Researcher: This site asks a binder to cover exposed aromatic side chains while also satisfying the acidic residues and loop backbone around them. The target is a SpoU-type tRNA/rRNA methyltransferase domain-containing protein, and the design is a 64-residue minibinder.

Target sequence: MPHLYEEGDLPGLLADRPDPLILILDCIQDPHNLGACLRTADAAGCACVIMPKDKSCQVTETVVRVSCGGAHSVPLVRVTNLARAMERLKELGVWIVGTADETTQSLYDIDLKGPIAIVVGAEGEGMRRLTGELCDFQARIPMASSGRVPCLNVSVATGVSLFEAVRQRKAAKK

Starting binder: QLSVEEQVERFREGGREYLEALGRRLEAAEDPEEVERRLEERREQVERLIEQKARQIRADAARR

Predicted complex (target, then binder):
């Protein structure tokens, strides 16, 4: 079983990372989606993944297997109060960007370099209201067409969001 | 209920608080030149984000 971190561990997890990329998962209950998100967060170089203890799936053998090692390599922070953890991140100098379909701001136009946490919420419903209110900025992943499909799968939205940040950070190093 | 200008100023204040908090965290790295360089980069980022947010707030208000 991978080690699970708590909110109090956040300062230490960020201490040697001047420009951390952090993933916040709001209400992800499907173990396959959680495993895929952990795999993706590891591949993107996330400093940690933060999720609430309540209304979230447990870290099961299925999650570990689907994560392809990510569950052991990327620190997973389970918190009792997501809003408080988000406020703690702000106190630590982390800018929080929430993904939301109802905003006009494209994710691709937001500067995702520097200390950034990206929030991904449950499919269809998105982030809970309080979670969204605590984001410094909300952005959408623009979809190509109107349609039958109202939203992306949560693990896909995670991949697009995290790897846009990776793309920007790699481009800036040149 | 906040006016458009109050919403923009609230976001600008948040940007100042972010930069202050970031400075405190980076000081633990014990490299003053690197801290100053990173803070300048983040100040530029914050200004871009504030401008983007202000445009969004004004556009949302115009639709009402």

Modeller: The structures and binding effects here all come from computation, and none is a measurement. The binder lays two helices across the target's Trp95 and Phe137. Arg25, on its first helix, reaches the backbone around the target's Pro18 and Leu92, while Gln45, on its second, meets the loop carrying the target's Asp111. Each step swaps binder residues and is compared with the baseline, the best design so far.

Researcher: Say whether Ala21Phe+Gln45Asn raises binding.

Modeller: It doesn't; predicted binding falls sharply. Ala21 rests against the target's Glu91, and Gln45 hydrogen-bonds to the backbone of the target's Asp111 and Lys113. The variant has no reliable placement. Phenylalanine may be too bulky or asparagine too short, but the pair hides which matters.

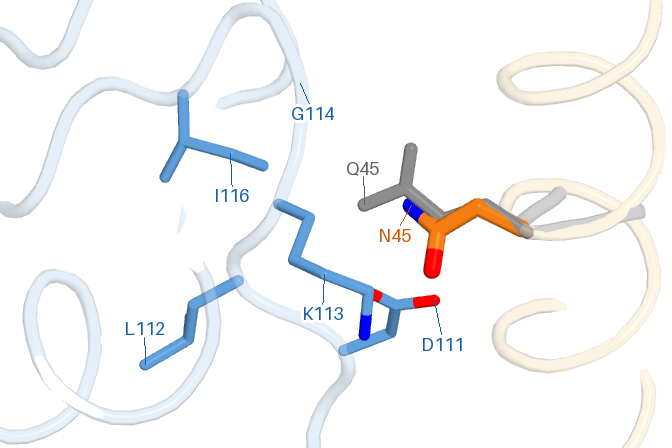
Gln45Asn, laid onto the earlier design's pose near the target's Asp111 and Lys113, with the old side chain gray, the new one orange and target residues blue. Each close-up shows one of several predicted models, with close polar atoms joined by dashes; the text follows the consensus of the predictions, so the two can differ.

Researcher: Is Gln45His+Lys53Arg a neutral change as far as binding goes?

Modeller: No, it's predicted to be very detrimental. Both swaps are on the second helix, where Gln45 holds the target's loop and Lys53 lies against the target's Phe137. The complex is too uncertain to show new contacts, so neither swap can be singled out.

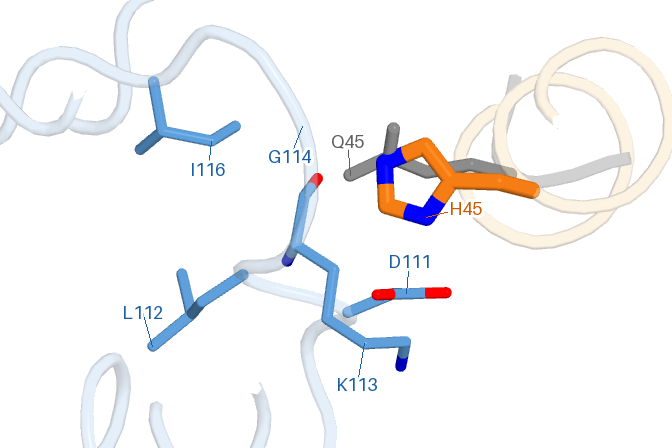
Gln45His beside the target's Asp111, Lys113 and Gly114.

Researcher: What's your verdict on Arg42Gly+Gln45Asn: a help, a hindrance, or neither?

Modeller: A major hindrance, by prediction, and no dependable pose emerges. Glycine cannot make Arg42's salt bridge to the target's Asp19 or its contact with the target's Gly114. Asparagine keeps Gln45's amide but shortens its reach. Either could contribute.

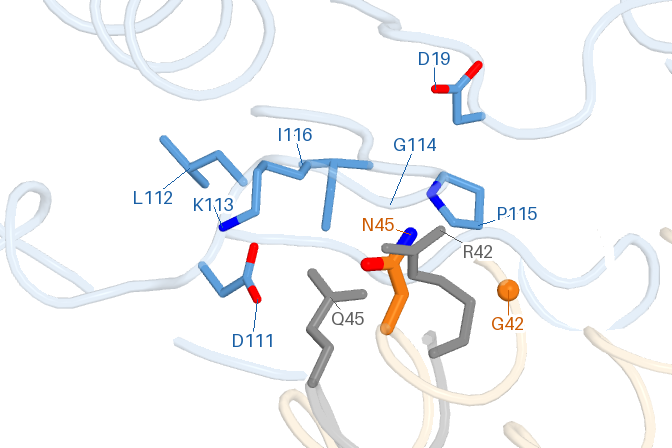
Gln45Asn and Arg42Gly with the target's Asp19, Asp111 and Gly114.

Researcher: Say whether Ala21Val raises binding.

Modeller: It doesn't; it lowers predicted binding and leaves the placement uncertain. Alanine's methyl sits against Glu91 on a target helix. Valine is wider and less suited to a helix, so either crowding or local strain could be responsible.

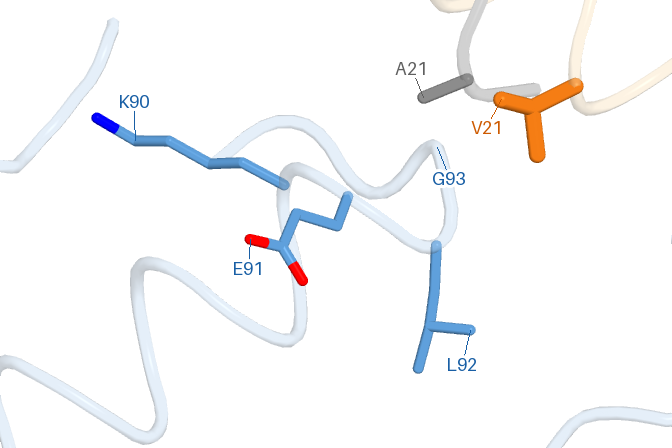
Ala21Val next to the target's Glu91, Leu92 and Gly93.

Researcher: Is Gly14Lys neutral for binding?

Modeller: No, it's strongly beneficial in the prediction. Gly14, on the first helix, has no lasting contact, whereas lysine lies against the target's Trp95. Its hydrocarbon stem can cover the indole, and replacing glycine may also steady the helix. Lys14 joins the baseline.

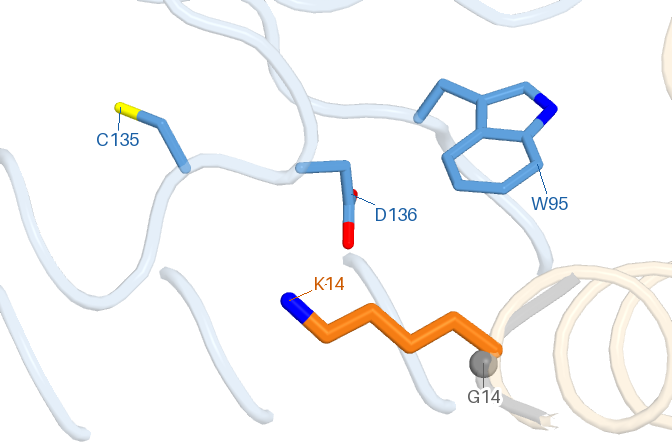
Gly14Lys with the target's Trp95 and Asp136.

Researcher: Does Gly15Ala help, hinder, or do neither?

Modeller: Neither, really, as modelled. This neighbour of Lys14 only grazes the target's Trp95 as glycine and makes firmer contact as alanine. The added methyl apparently contributes too little to matter, so Gly15 stays.

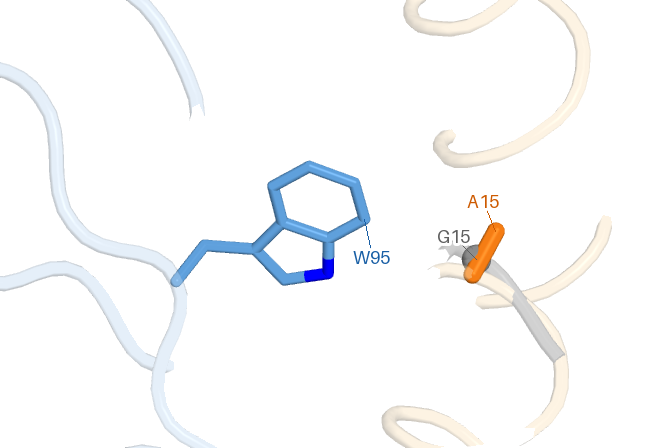
Gly15Ala beside the target's Trp95.

Researcher: Say whether Gln45His, on its own, raises binding.

Modeller: It doesn't; the computed drop is large. Gln45 hydrogen-bonds to the target's Asp111 and to the backbone there and at Lys113. Histidine merely leans on Lys113. Arg25 gains a backbone hydrogen bond to the target's Leu14, but that seems poor compensation for a ring that, in this pose, replaces none of glutamine's bonds.

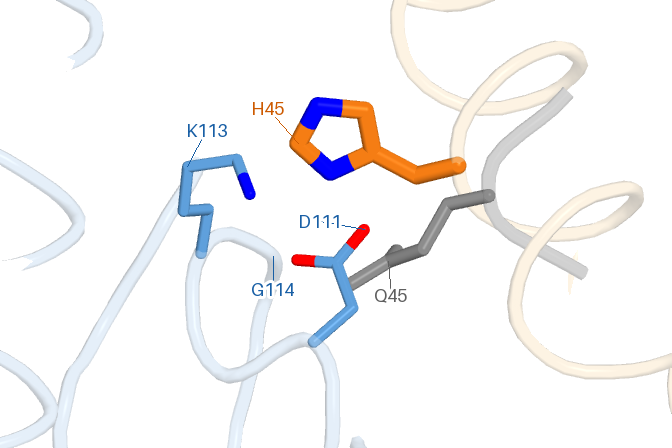
Gln45His with the target's Asp111, Lys113 and Gly114.

Researcher: Is Arg25Met+Ala29Met a neutral change?

Modeller: No, it's expected to be highly detrimental, and the binder has no clear placement. Arg25 hydrogen-bonds to the backbone of the target's Arg17, Pro18 and Leu92, which methionine's side chain cannot do. I suspect that loss, though enlarging Ala29, which only brushes the target's Ala15, could also hurt.

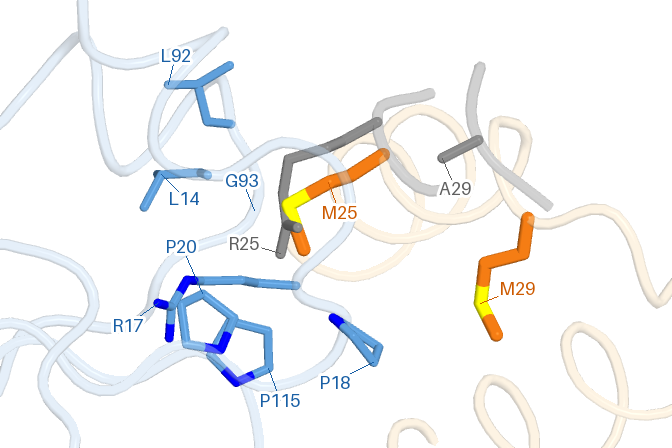
Arg25Met and Ala29Met near the target's Arg17, Pro18 and Leu92.

Researcher: Could you give me your verdict on Leu49Gln?

Modeller: A hindrance to predicted binding. Leu49, on the second helix, touches the target's Trp95 and Phe137. Glutamine keeps the Phe137 contact and hydrogen-bonds to Trp95 and the target's Asp111 backbone. Meanwhile Gln45 loses its own bond to that backbone, and Lys53 leaves Phe137. The new polar bonds probably don't repay the lost hydrophobic cover and the disturbed neighbours.

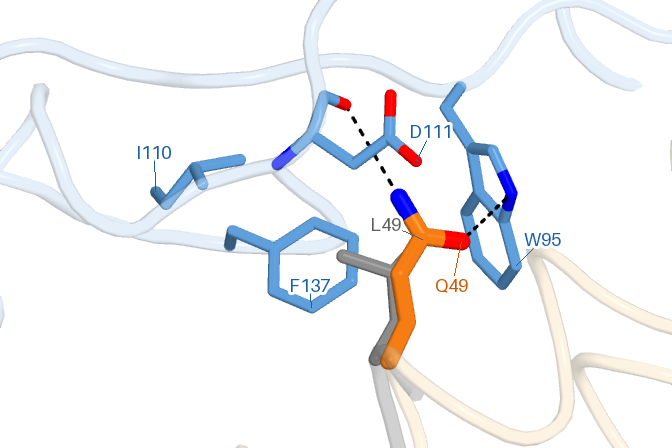
Leu49Gln among the target's Trp95, Asp111 and Phe137.

Researcher: Say whether Arg25Ile raises binding.

Modeller: It doesn't; modelled binding drops steeply, with no trustworthy pose. This isolates position 25. Isoleucine offers hydrocarbon for the target's Leu92, but lacks arginine's reach and its hydrogen-bond donors. The target's backbone carbonyls here probably need those donors.

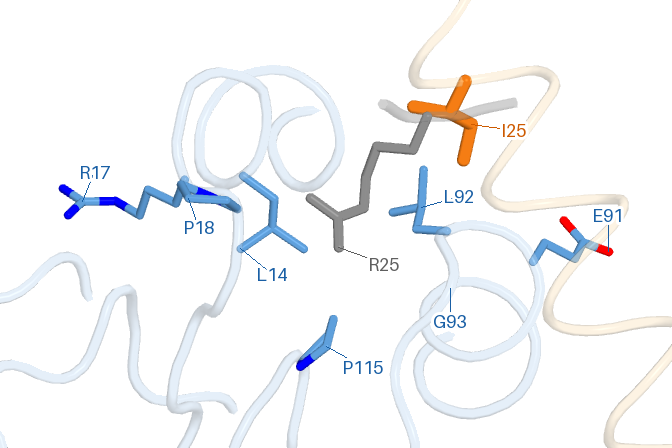
Arg25Ile facing the target's Arg17, Pro18 and Leu92.

Researcher: Is Glu30Phe+Arg38His neutral as far as binding goes?

Modeller: No, it's predicted to be beneficial. In the binder's connecting loop, Glu30 hardly reaches the target's Pro18, while phenylalanine lies against both Pro18 and Asp16. On the second helix, His38 keeps Arg38's contact with Pro18 and trades a salt bridge to the target's Asp19 for a hydrogen bond. Aromatic rings often sit well on proline, which may explain the gain, though I can't divide the credit. Both swaps enter the baseline.

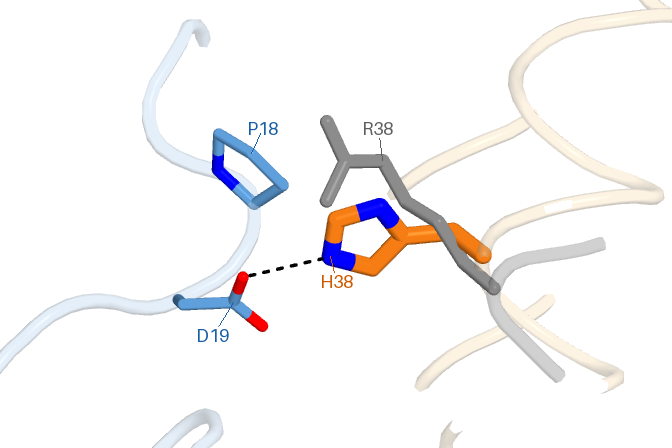
Arg38His beside the target's Pro18 and Asp19.

Researcher: Is Lys53Asn a help, a hindrance, or neither?

Modeller: Neither, by prediction. Asparagine keeps lysine's contact with the target's Phe137 but loses a hydrogen bond to the target's Asp136 backbone, while the binder's Tyr18 picks up the target's Pro115. The lost bond looks dispensable. The baseline keeps Lys53.

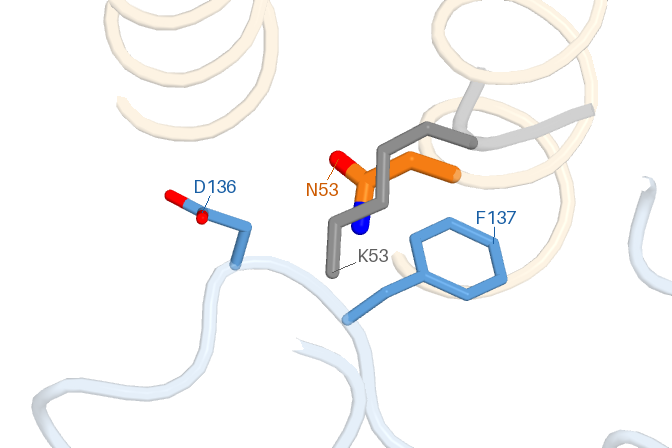
Lys53Asn with the target's Asp136 and Phe137.

Researcher: Say whether Ala21Ile+Arg25Leu raises binding.

Modeller: It doesn't; predicted binding is far weaker, and the pose is unresolved. Isoleucine adds bulk where Ala21 meets the target's Glu91, and leucine removes Arg25's bonds to the target backbone. Both resemble earlier unfavorable single swaps, so both may contribute.

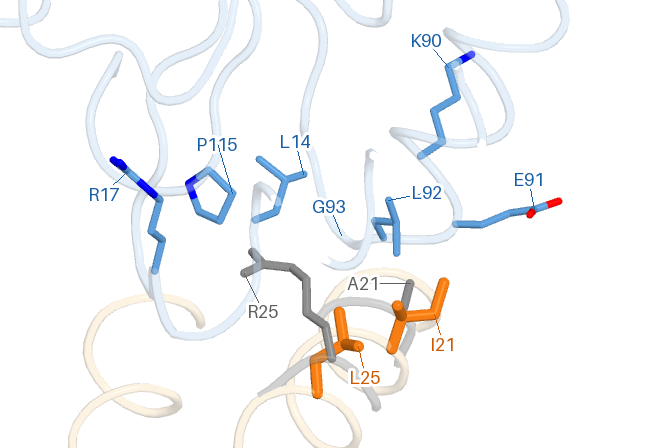
Arg25Leu and Ala21Ile near the target's Arg17, Glu91 and Leu92.

Researcher: On the present baseline, is Gln45His a neutral change?

Modeller: No, here it's predicted to be beneficial. Glutamine bonds to the target's Asp111 and the Lys113 backbone. Histidine now bonds to the backbone of Asp111 and Gly114 and nestles against the target's Ile116. Lys14 also gains a salt bridge to the target's Asp136. Only Glu30Phe+Arg38His separates this from the earlier, unfavorable single swap, so that pair may seat the binder in a way that lets the ring fit. His45 is carried forward.

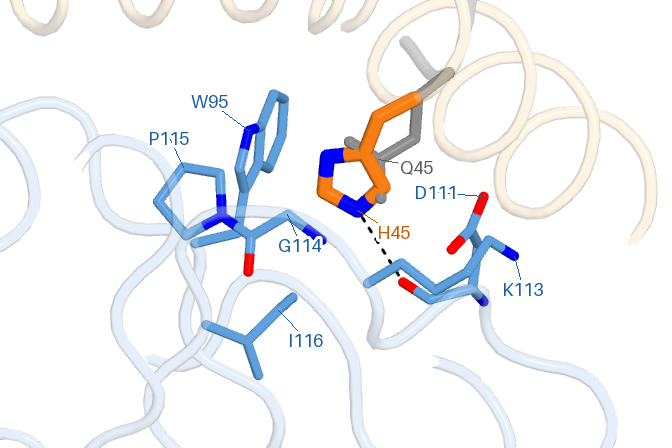
Gln45His with the target's Asp111, Gly114 and Ile116.

Researcher: What's your verdict on Ile50Val?

Modeller: Neither help nor hindrance in the prediction. Neither side chain at this second-helix position keeps contact with the target, so trimming a methyl has little to act on. Ile50 stays.

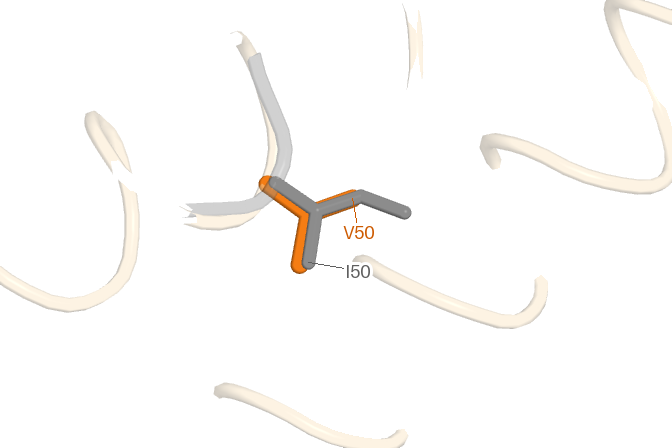
Ile50Val, with no target residue close enough to be drawn.

Researcher: Say whether Val8Ile+Arg42Gly raises binding.

Modeller: It does, in the prediction, and both swaps join the baseline. Position 8, on the first helix, stays clear of the target either way. Glycine gives up Arg42's salt bridge to the target's Asp19, and the binder's Glu41 ends up near that like charge. Arg25 gains a backbone hydrogen bond to the target's Pro18, but the contacts don't really explain the improvement.

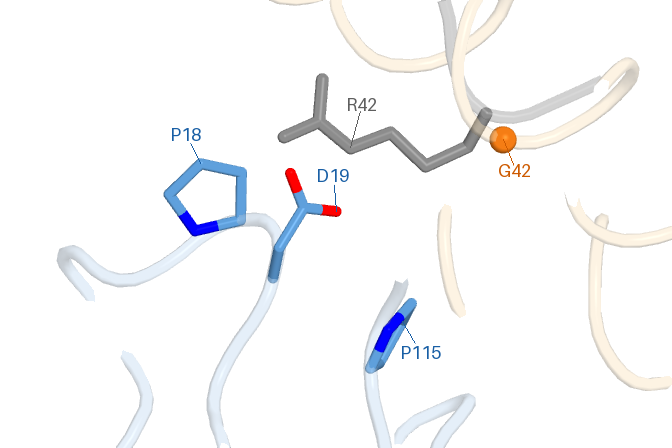
Arg42Gly near the target's Pro18, Asp19 and Pro115.

Researcher: Is Ala21Val+Leu49Val neutral for binding?

Modeller: No, it's computed to be very detrimental. Val21 presses against the target's Glu91, Leu92 and Gly93, which alanine only skims here. Val49 still touches the target's Trp95 and Phe137, as leucine does. However, Arg25 loses its bond to the target's Pro18 backbone, and the binder's Tyr18 leaves the target's Asp136. Extra bulk at 21 may nudge the first helix aside, though the shorter side chain at 49 could share the blame.

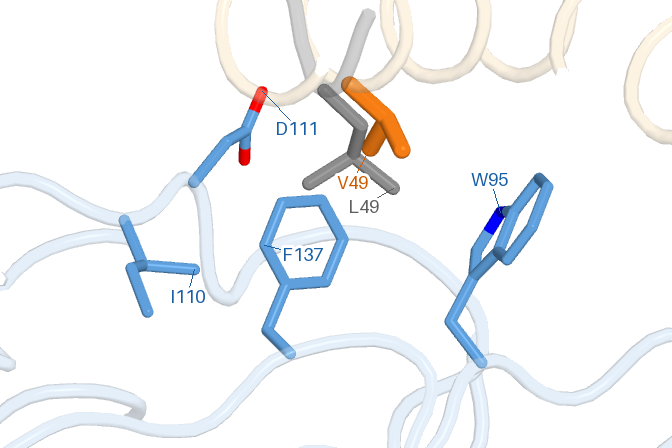
Leu49Val with the target's Trp95 and Phe137.

Researcher: Does Phe30Ile+Val46Ile help, hinder, or do neither?

Modeller: It's predicted to hinder greatly. Ile30 loses phenylalanine's contacts with the target's Asp16 and Pro18. Ile46, on the second helix, touches the target's Trp95 as valine does, but Lys14 comes off that ring. His45 also exchanges its backbone bonds for one to the Asp111 side chain. Lost loop contact and crowding around Trp95 are both plausible causes.

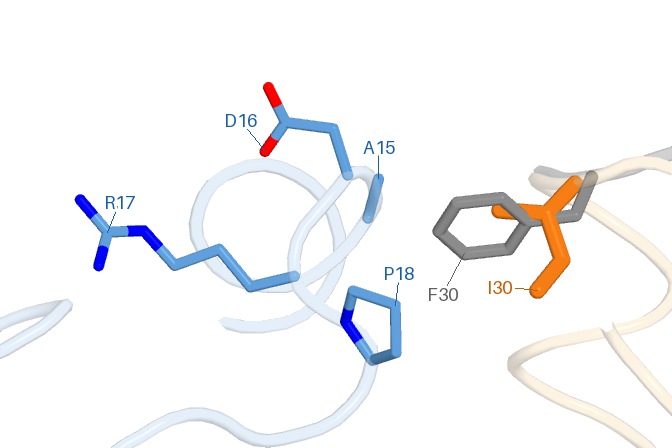
Phe30Ile beside the target's Asp16 and Pro18.

Researcher: Say whether Phe11Trp+Phe30Leu raises binding.

Modeller: It doesn't; predicted binding is flat, and the baseline stands. On the first helix, Trp11 keeps Phe11's contact with the target's Trp95 and trades Phe137 for Asp136. Leu30 only grazes the target's Pro18, and Lys14 loses both Trp95 and its salt bridge. The larger ring may offset those losses, or they may matter less than they appear to.

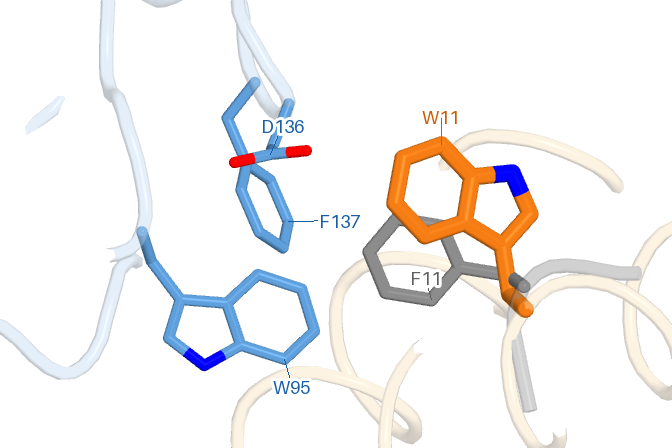
Phe11Trp with the target's Trp95, Asp136 and Phe137.

Researcher: Which design comes out best overall?

Modeller: The one carrying Val8Ile+Gly14Lys+Glu30Phe+Arg38His+Arg42Gly+Gln45His. It is predicted to bind far better than the start, and its modelled interface is confident.

Final binder: QLSVEEQIERFREKGREYLEALGRRLEAAFDPEEVERHLEEGREHVERLIEQKARQIRADAARR

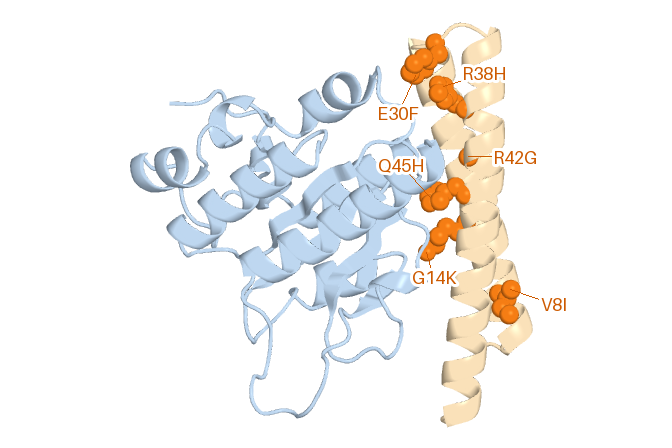
The whole final complex, with the target pale blue, the binder pale orange and the side chains that differ from the start as orange spheres.

Researcher: So what does this target want from a binder?

Modeller: The predictions favor hydrocarbon over its aromatic patch and hydrogen bonds to the backbone on either side. The binder's Phe11, Lys14, Tyr18, Val46 and Leu49 cover the target's Trp95, with Phe11 and Leu49 also reaching Phe137. Lysine in place of glycine at 14 is the largest gain from a single swap, and in the final design it also pairs with the target's Asp136.

On one side, they favor arginine at 25, bonding to the backbone of the target's Leu14, Arg17, Pro18 and Leu92. Phe30 and His38 are favored as a pair against Pro18, though a design without Phe30 can hold level. On the other side, position 45 seems to need a side chain that bonds to the backbone around the target's Asp111. Glutamine does so, and histidine is preferred only with Phe30 and His38 present.

They argue against hydrophobic replacements for Arg25, anything tried that is larger than alanine at 21, and glutamine at 49. Modest changes at 15, 50 and 53 make little difference, and the salt bridge from 42 appears expendable. An added contact is no guarantee of better predicted binding, especially when it comes at the cost of the existing backbone bonds.